Fitting a Small Protein to a Charged and Greasy Groove on a Glutathione Transferase

The target is a glutathione transferase from Sesamum, one of a family of enzymes that attach glutathione to other molecules. The site mixes two kinds of surface. Greasy residues (Ile, Val, Leu, Tyr, Trp and Pro) ask for close nonpolar packing, while acids and bases sit among them, often side by side. A binder must fill the greasy parts without stranding a charge there, and must answer each charged residue without crowding its oppositely charged neighbor. Nothing described here was made or tested in a laboratory: the structures and the effects on binding are all computed.

Target sequence: MNVQPFGQVPAIEDGDFKLFESRAIIRYYAAKCASEGGTNLLGDTLEERAIVDQWLEVEVNNYNSLIYTLVLQLLVLPRMGLGGDMELVRDCKGKLEKVLDVYEERLASSKFLAGERFTIADLSHLPNTRFVMDEGGMEHLIKGRKSVYRWWMDISSRPSWKKVMELRN

Starting binder sequence, 72 residues: MRRFTFSFRWRGRLIRMYFSESPDDIDAERRVRAVLDELRADDDPGEEAVVRVGVEDDDDPDFPFRIRRRRL

Predicted starting complex, target first:
Amino acid sequence: MNVQPFGQVPAIEDGDFKLFESRAIIRYYAAKCASEGGTNLLGDTLEERAIVDQWLEVEVNNYNSLIYTLVLQLLVLPRMGLGGDMELVRDCKGKLEKVLDVYEERLASSKFLAGERFTIADLSHLPNTRFVMDEGGMEHLIKGRKSVYRWWMDISSRPSWKKVMELRN
Amino acid sequence: MRRFTFSFRWRGRLIRMYFSESPDDIDAERRVRAVLDELRADDDPGEEAVVRVGVEDDDDPDFPFRIRRRRL
Repeated sequence: MNVQPFGQVPAIEDGDFKLFESRAIIRYYAAKCASEGGTNLLGDTLEERAIVDQWLEVEVNNYNSLIYTLVLQLLVLPRMGLGGDMELVRDCKGKLEKVLDVYEERLASSKFLAGERFTIADLSHLPNTRFVMDEGGMEHLIKGRKSVYRWWMDISSRPSWKKVMELRN
Repeated sequence: MRRFTFSFRWRGRLIRMYFSESPDDIDAERRVRAVLDELRADDDPGEEAVVRVGVEDDDDPDFPFRIRRRRL
């Protein structure tokens, strides 16, 4: 395979095994741990795992795609001395509000995105939601939605995430 | 743009992760580290990182799987 088309990081090495795409990587380790009788972040049944997979797809296709654009326009381009496209920013914010309304409805009746237990579906949202809360000037999009904000406070208070944030700040 | 290597001890395994300074790559690194901590065994003292920081030319045809070593 030509490295240039996918010559991107991040990637992991685990012995001779190599894998890239963070969302594939978290699936791999969650599955490995569950198959060894450890912590299960995937769900116990086929149906539960399908719902986890559903919300992972929503995260990458509907949630992260909007936030990635906002990161580029509000953070990356200004750092390079380039102007952001404020019409595009407004459009992405409006679309993100609609996505968060879907999340609010889901989380009003479910503790976590895929049900009553924390899964990799929730975990996948930690870094990009942190941008919305901490660096994007858009924290009211989360705080103004009671169930989304409760969910964020719950998942972001986990020791695993606190440790990640402490090491990097 | 600089590229980094992080090494994690997890359940007796040494896992190496390669990423760049881009916000998206940092987010991906954070996601992976979070899942590994969620999955550690109860008697695991947690991540013991041997962090190697490297700088690579973006047009290097052998990237992303070559390892560069540096200290924090």

The starting binder met the target with its second strand and first helix. In the strand, Ile15 and Met17 packed against target residues such as Ile12, and Arg13 paired with target Asp14. In the helix, Arg31 paired with target Glu59, Leu39 packed on target Tyr29 and Cys33, and Asp37 and Glu38 paired with target Lys163 and Arg158. This was the first parent sequence, and each variant below was compared with the parent sequence of its moment.

The first variant carried p.Arg13Asn, in the second strand. Arg13 had formed a salt bridge with target Asp14, although target Lys32, a like charge, lay close by. The predicted verdict on p.Arg13Asn was reduced binding, by a plain margin, so the parent sequence stayed as it was. Asn13 had only slight contact with Asp14 and Lys32. The likely reason is that Asn is shorter and uncharged, so it could not replace the salt bridge.

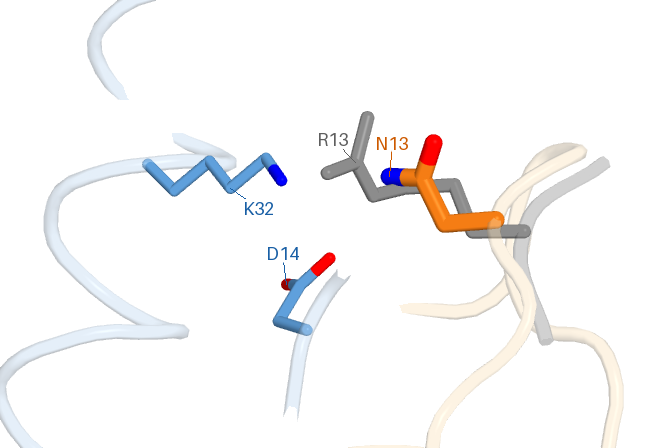
Close-up of p.Arg13Asn, with the old side chain in gray, the new one in orange and target residues Asp14 and Lys32 in blue. Throughout, dashed lines are the polar contacts of just the one model drawn; the text follows the consensus of the predictions, so the two can differ.

The second variant carried p.Arg40Trp, in the loop after the first helix. Arg40 had sat near target Lys163, a like charge, with no favorable partner on the target. In the model, p.Arg40Trp rendered the binder much less sticky toward the target, and the change was dropped. Trp40 found no lasting contact, and elsewhere Ile15 lost its packing on target Ile12 and Pro23 its packing on target Val71. Relieving a repulsion might have been expected to help; perhaps a large, nonpolar ring with nothing to pack against cost more.

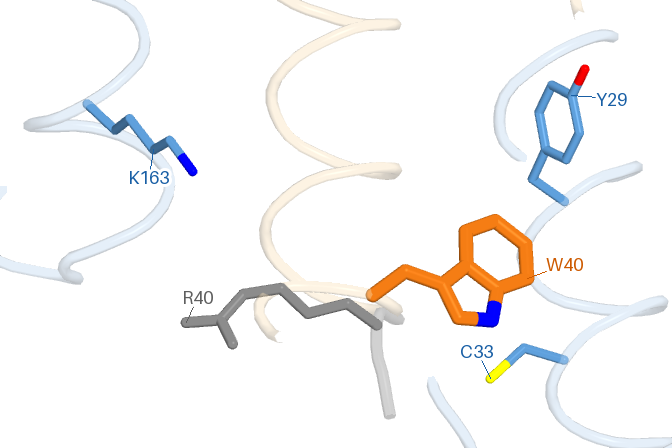
Close-up of p.Arg40Trp with target residues Tyr29, Cys33 and Lys163.

The third variant combined p.Glu29Met + p.Val35Gly + p.Ala41Asp. Glu29, in the first helix, had formed a salt bridge with target Arg168; Val35, in the same helix, had packed on target Ile26 and Leu123; Ala41, in the following loop, had touched nothing. Compared with the parent sequence, the three changes together were predicted to produce tighter binding, by a plain margin, and all three were carried forward into a new parent sequence. Yet Met29 and Asp41 made no lasting contact, and Gly35 only grazed Leu123. The gains lay elsewhere: Trp10 and Arg11 now packed on target Cys33, and Arg13 packed on Asp14 as well as pairing with it. The contacts do not show which change was responsible.

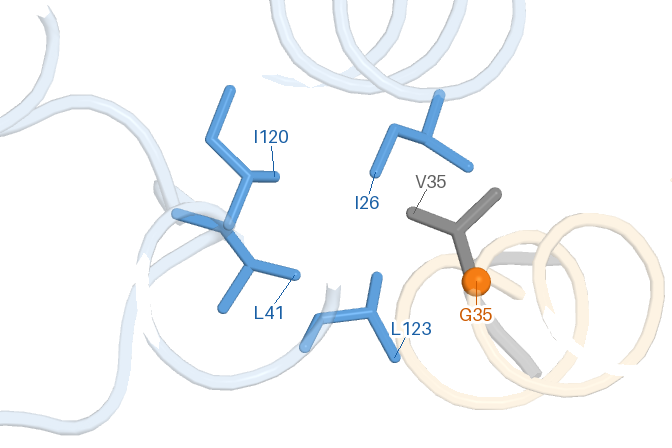
Close-up of p.Val35Gly with target residues Ile26, Leu41, Ile120 and Leu123.

On this new parent, a variant carried p.Tyr18His + p.Arg30Asp + p.Val53Ile. Tyr18, in the second strand, hydrogen-bonded to target Ala11 backbone to backbone, and also bonded to and packed on target Glu13. Arg30, in the helix, packed on target Trp161, Val164 and Met165 but lay near target Arg130, a like charge. Val53, in a loop, touched nothing. There was reason to expect that the set would make binding neither stronger nor weaker, and the parent sequence was kept. His18 preserved Tyr18's contacts. Asp30 gave up Met165 but gained a salt bridge with target Arg168, as its negative charge would allow, so loss and gain may have offset each other.

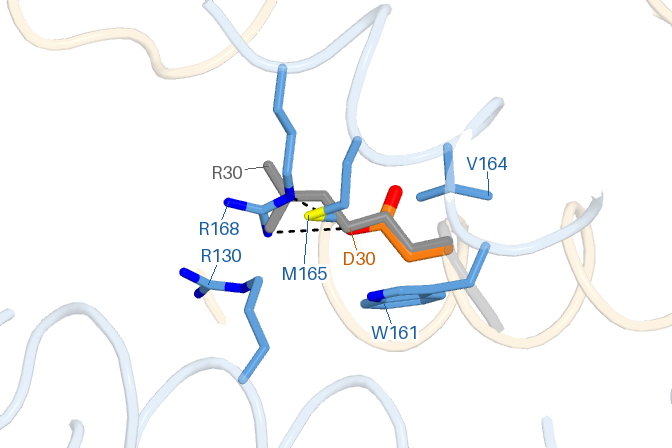
Close-up of p.Arg30Asp with target residues Arg130, Trp161, Val164, Met165 and Arg168.

Another variant made one small change in the second strand, p.Ile15Val. Ile15 had packed on target Ile12, Asp14 and Tyr29. The predicted verdict on p.Ile15Val was strongly reduced binding, and Ile15 was retained. Val15 still packed on Ile12 and Asp14 but no longer on Tyr29. Val is one carbon smaller, which probably left that ring less well covered.

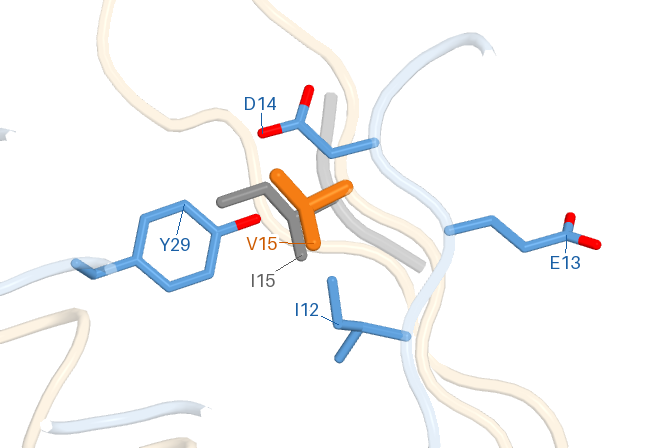
Close-up of p.Ile15Val with target residues Ile12, Glu13, Asp14 and Tyr29.

The next variant carried p.Tyr18His + p.Pro23Leu + p.Arg30Asp. Tyr18 and Arg30 had the contacts already described, and Pro23, at the start of the helix, packed on target Leu75 and Val76. The modelled set left the binder less sticky toward the target, by a plain margin, and none of it was kept. Leu23 held Leu75 but lost Val76, while His18 and Asp30 made the same contacts as before. Since those two changes had been neutral alongside p.Val53Ile, suspicion falls on p.Pro23Leu, though it was not tested alone.

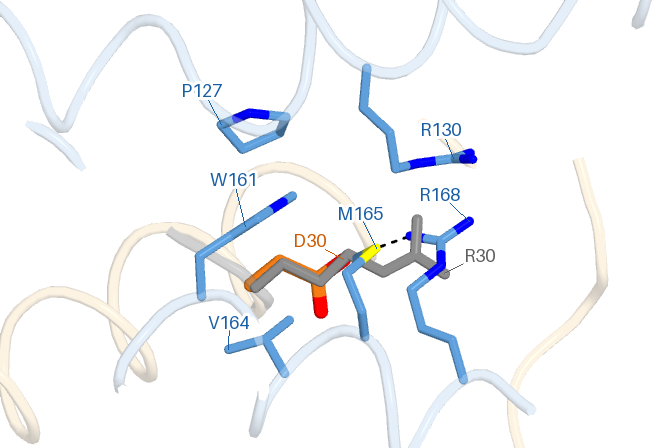
Close-up of p.Arg30Asp, from the set with p.Pro23Leu, with target residues Pro127, Arg130, Trp161, Val164, Met165 and Arg168.

Position 13 was then changed again, with p.Arg13Leu. In this parent sequence Arg13 both paired with target Asp14 and packed on Asp14 and Lys32. Compared with the parent, p.Arg13Leu was predicted to produce much looser binding, and Arg13 stayed. Leu13 still packed on Lys32 but lost Asp14 altogether. A nonpolar side chain cannot answer an acid, which probably explains much of the loss.

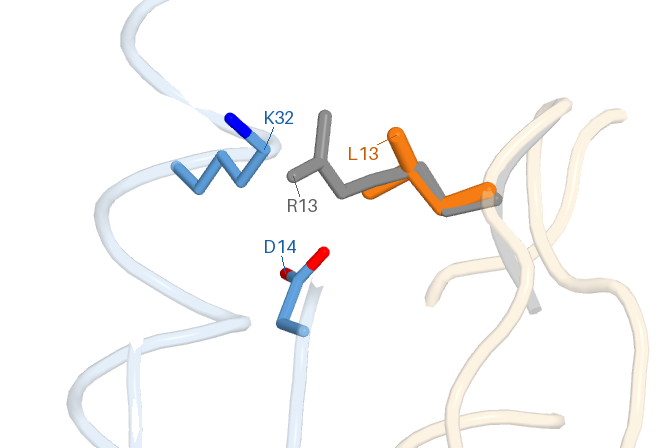
Close-up of p.Arg13Leu with target residues Asp14 and Lys32.

A gentler change at the same place, p.Arg13Lys, kept the positive charge. The residue it replaced was the same Arg13, pairing with Asp14 and packing on Asp14 and Lys32. There was reason to expect that p.Arg13Lys would make binding weaker, by a plain margin, and it was not adopted. Lys13 kept the salt bridge with Asp14 but lost the packing on both residues. It seems that charge alone was not enough, and that the broader Arg side chain also contributed.

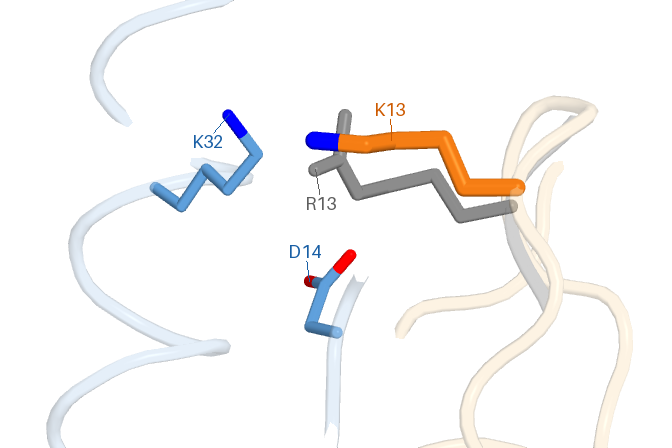
Close-up of p.Arg13Lys with target residues Asp14 and Lys32.

One variant carried p.Met17Leu, also in the second strand, where Met17 had packed on target Pro10 and Ile12. The predicted verdict on p.Met17Leu was essentially unchanged binding, so the parent sequence kept Met17. Leu17 packed on Ile12 but not Pro10, while the binder's Phe19 took up contact with Pro10. One nonpolar side chain had replaced another, and the neighbor may have made good the difference.

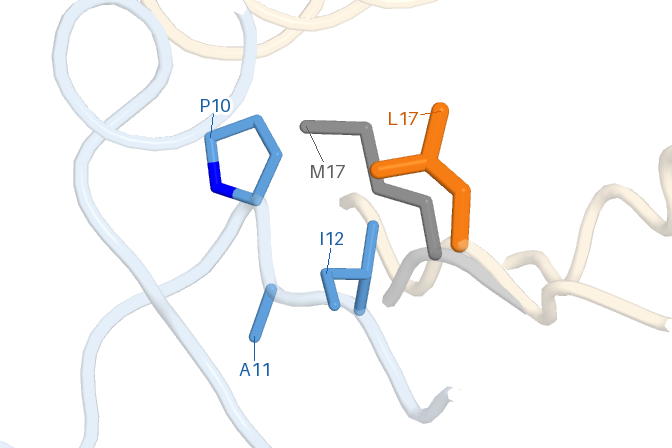
Close-up of p.Met17Leu with target residues Pro10, Ala11 and Ile12.

A further variant combined p.Pro23Leu + p.Arg30Asp + p.Asp42Gln. Pro23 and Arg30 had their earlier contacts, and Asp42, in the loop after the helix, touched nothing. In the model the set rendered the binder less sticky toward the target, by a plain margin, and it was set aside. Leu23 now reached target Val71 as well as Leu75 and Val76, and Asp30 again paired with Arg168. Local contacts had if anything grown, so they do not explain the loss.

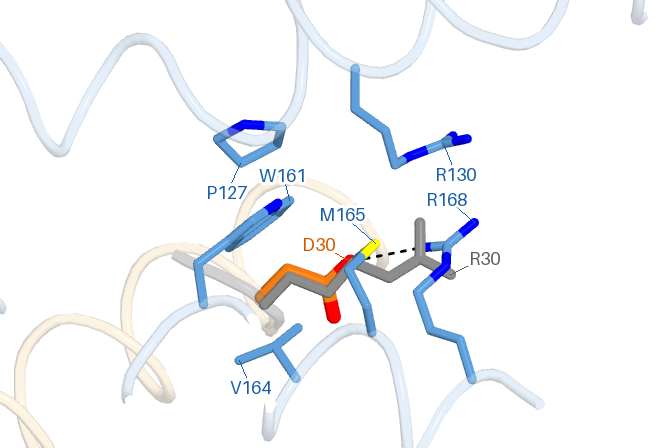
Close-up of p.Arg30Asp, from the set with p.Asp42Gln, with target residues Pro127, Arg130, Trp161, Val164, Met165 and Arg168.

In the helix, p.Asp27Ala was tried alone. Asp27 had packed on target Pro127. Compared with the parent, p.Asp27Ala was predicted to produce tighter binding, by a plain margin, and it was carried forward, joining Met29, Gly35 and Asp41 in the parent sequence. Ala27 still packed on Pro127. A likely reason is that a small nonpolar side chain suits a proline better than a charged one does.

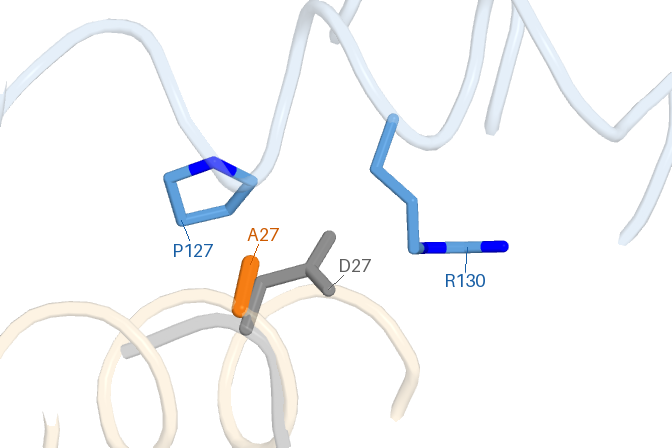
Close-up of p.Asp27Ala with target residues Pro127 and Arg130.

From this updated parent came p.Leu14Thr + p.Asp42Gln + p.Arg66Ser. Leu14, in the second strand, had only grazed target Glu13 and Asp14; Arg66, in a late loop, had only grazed target Leu167 and Arg168; Asp42 had touched nothing. There was reason to expect that the set would make binding weaker, by a plain margin, and it was rejected. Thr14 changed little, Gln42 brushed target Thr39, and Ser66 lost its contact. Arg11 and Arg13 also lost packing, on Cys33 and Asp14, but the cause cannot be assigned to one change.

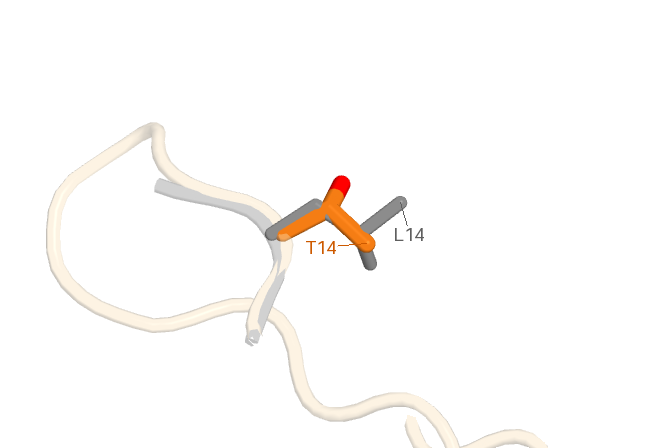
Close-up of p.Leu14Thr, with no target residue near enough to be drawn.

Another set was p.Met17Leu + p.Ser20Leu + p.Asp42Gln. Met17 had packed on target Pro10 and Ile12, while Ser20, at the end of the second strand, and Asp42 had no lasting contact. The predicted verdict on the set was strongly reduced binding, and the parent sequence stood. Leu20 packed on target Val9 and Gln42 hydrogen-bonded to Thr39, yet the whole binder shifted on the target and Arg13 lost its packing on Asp14. The new contacts may have come at the expense of the old fit.

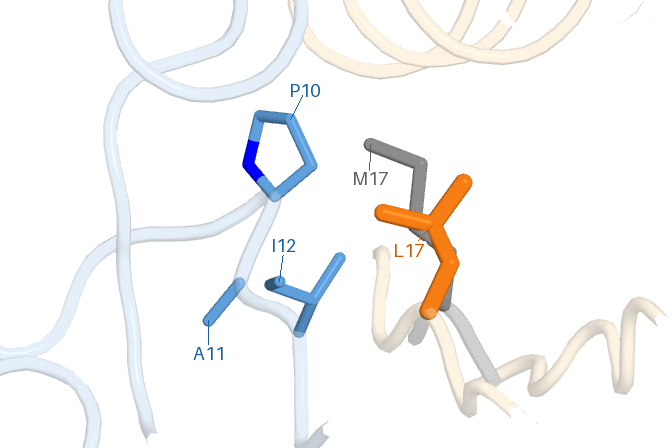
Close-up of p.Met17Leu, from the set with p.Ser20Leu, with target residues Pro10, Ala11 and Ile12.

The change p.Asp42Gln was also made alone, at a loop residue that touched nothing on the target. In the model it rendered the binder less sticky toward the target, by a plain margin, and Asp42 was kept. Gln42 made no lasting contact either. Trp10, Met17 and Ala34 each lost some packing, on Lys32, Pro10 and Ser160, but the contacts do not show why a change at this distance should matter.

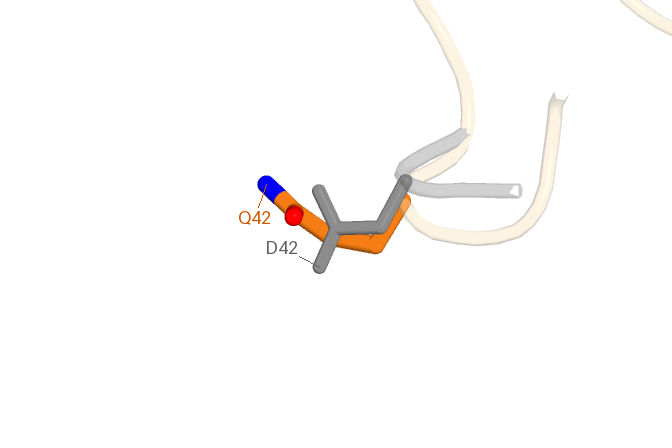
Close-up of p.Asp42Gln, with no target residue near enough to be drawn.

The last variant combined p.Arg13Glu + p.Asp24Leu + p.Ala34Glu. Arg13 had paired with Asp14 and packed on Asp14 and Lys32; Asp24 and Ala34, both in the helix, had packed on target Tyr68 and Ser160. Compared with the parent, the set was predicted to produce much looser binding, and it was discarded. Glu13 paired with Lys32 but now faced Asp14, a like charge. Leu24 added packing on Val71, and Glu34 packed on several residues and hydrogen-bonded to the backbone of Trp161. These gains did not rescue the set; the reversed charge at position 13 is a plausible cause, though not an isolated one.

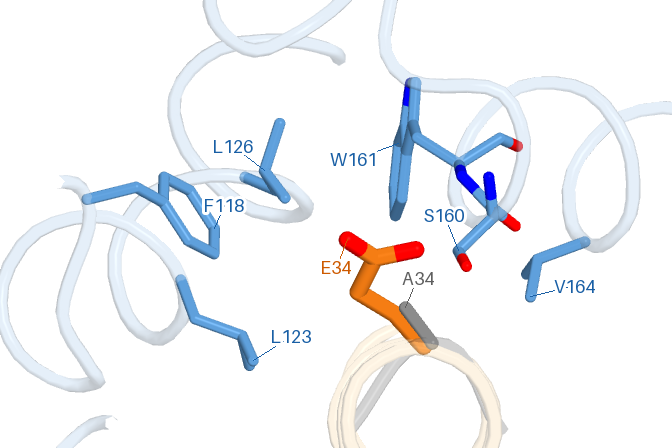
Close-up of p.Ala34Glu with target residues Phe118, Leu123, Leu126, Ser160, Trp161 and Val164.

The best design overall was therefore the starting binder with p.Asp27Ala + p.Glu29Met + p.Val35Gly + p.Ala41Asp, and it was predicted to bind far more strongly than the start.

Final binder sequence: MRRFTFSFRWRGRLIRMYFSESPDDIAAMRRVRAGLDELRDDDDPGEEAVVRVGVEDDDDPDFPFRIRRRRL

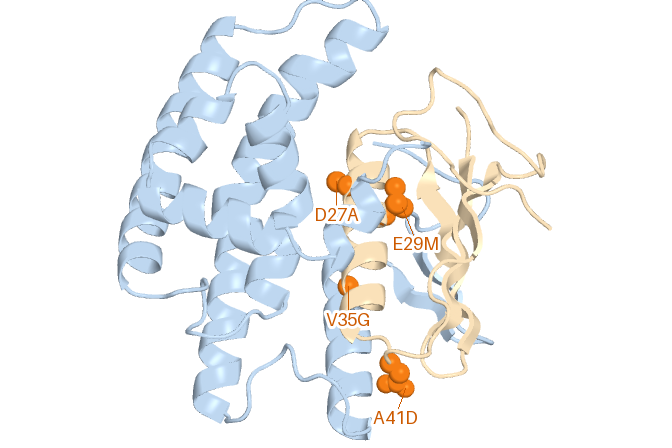
The whole final complex, with the target in pale blue, the binder in pale orange and the side chains that differ from the start as orange spheres.

What the predictions favor at this site is a precise strand beside a mostly nonpolar helix face. Position 13 calls for Arg, which offers both a positive charge for target Asp14 and enough bulk to pack beside Lys32; Asn, Lys and Leu each fell short alone, and Glu did so within a set. Position 15 calls for the full size of Ile, to reach target Tyr29. Position 17 needs a nonpolar side chain, and Met or Leu served about equally when changed alone. Position 27, against target Pro127, favors small, nonpolar Ala over Asp. Position 30 seems more tolerant, since Asp appeared in a neutral set. Pro23 is best left alone, with some doubt, because Leu there was only tried in company. What to avoid is a bulky nonpolar residue at position 40, where Trp found no partner, and Gln at position 42, even though the reason is unclear. New contacts are no guarantee of better predicted binding if they disturb the packing and charge pairing already in place.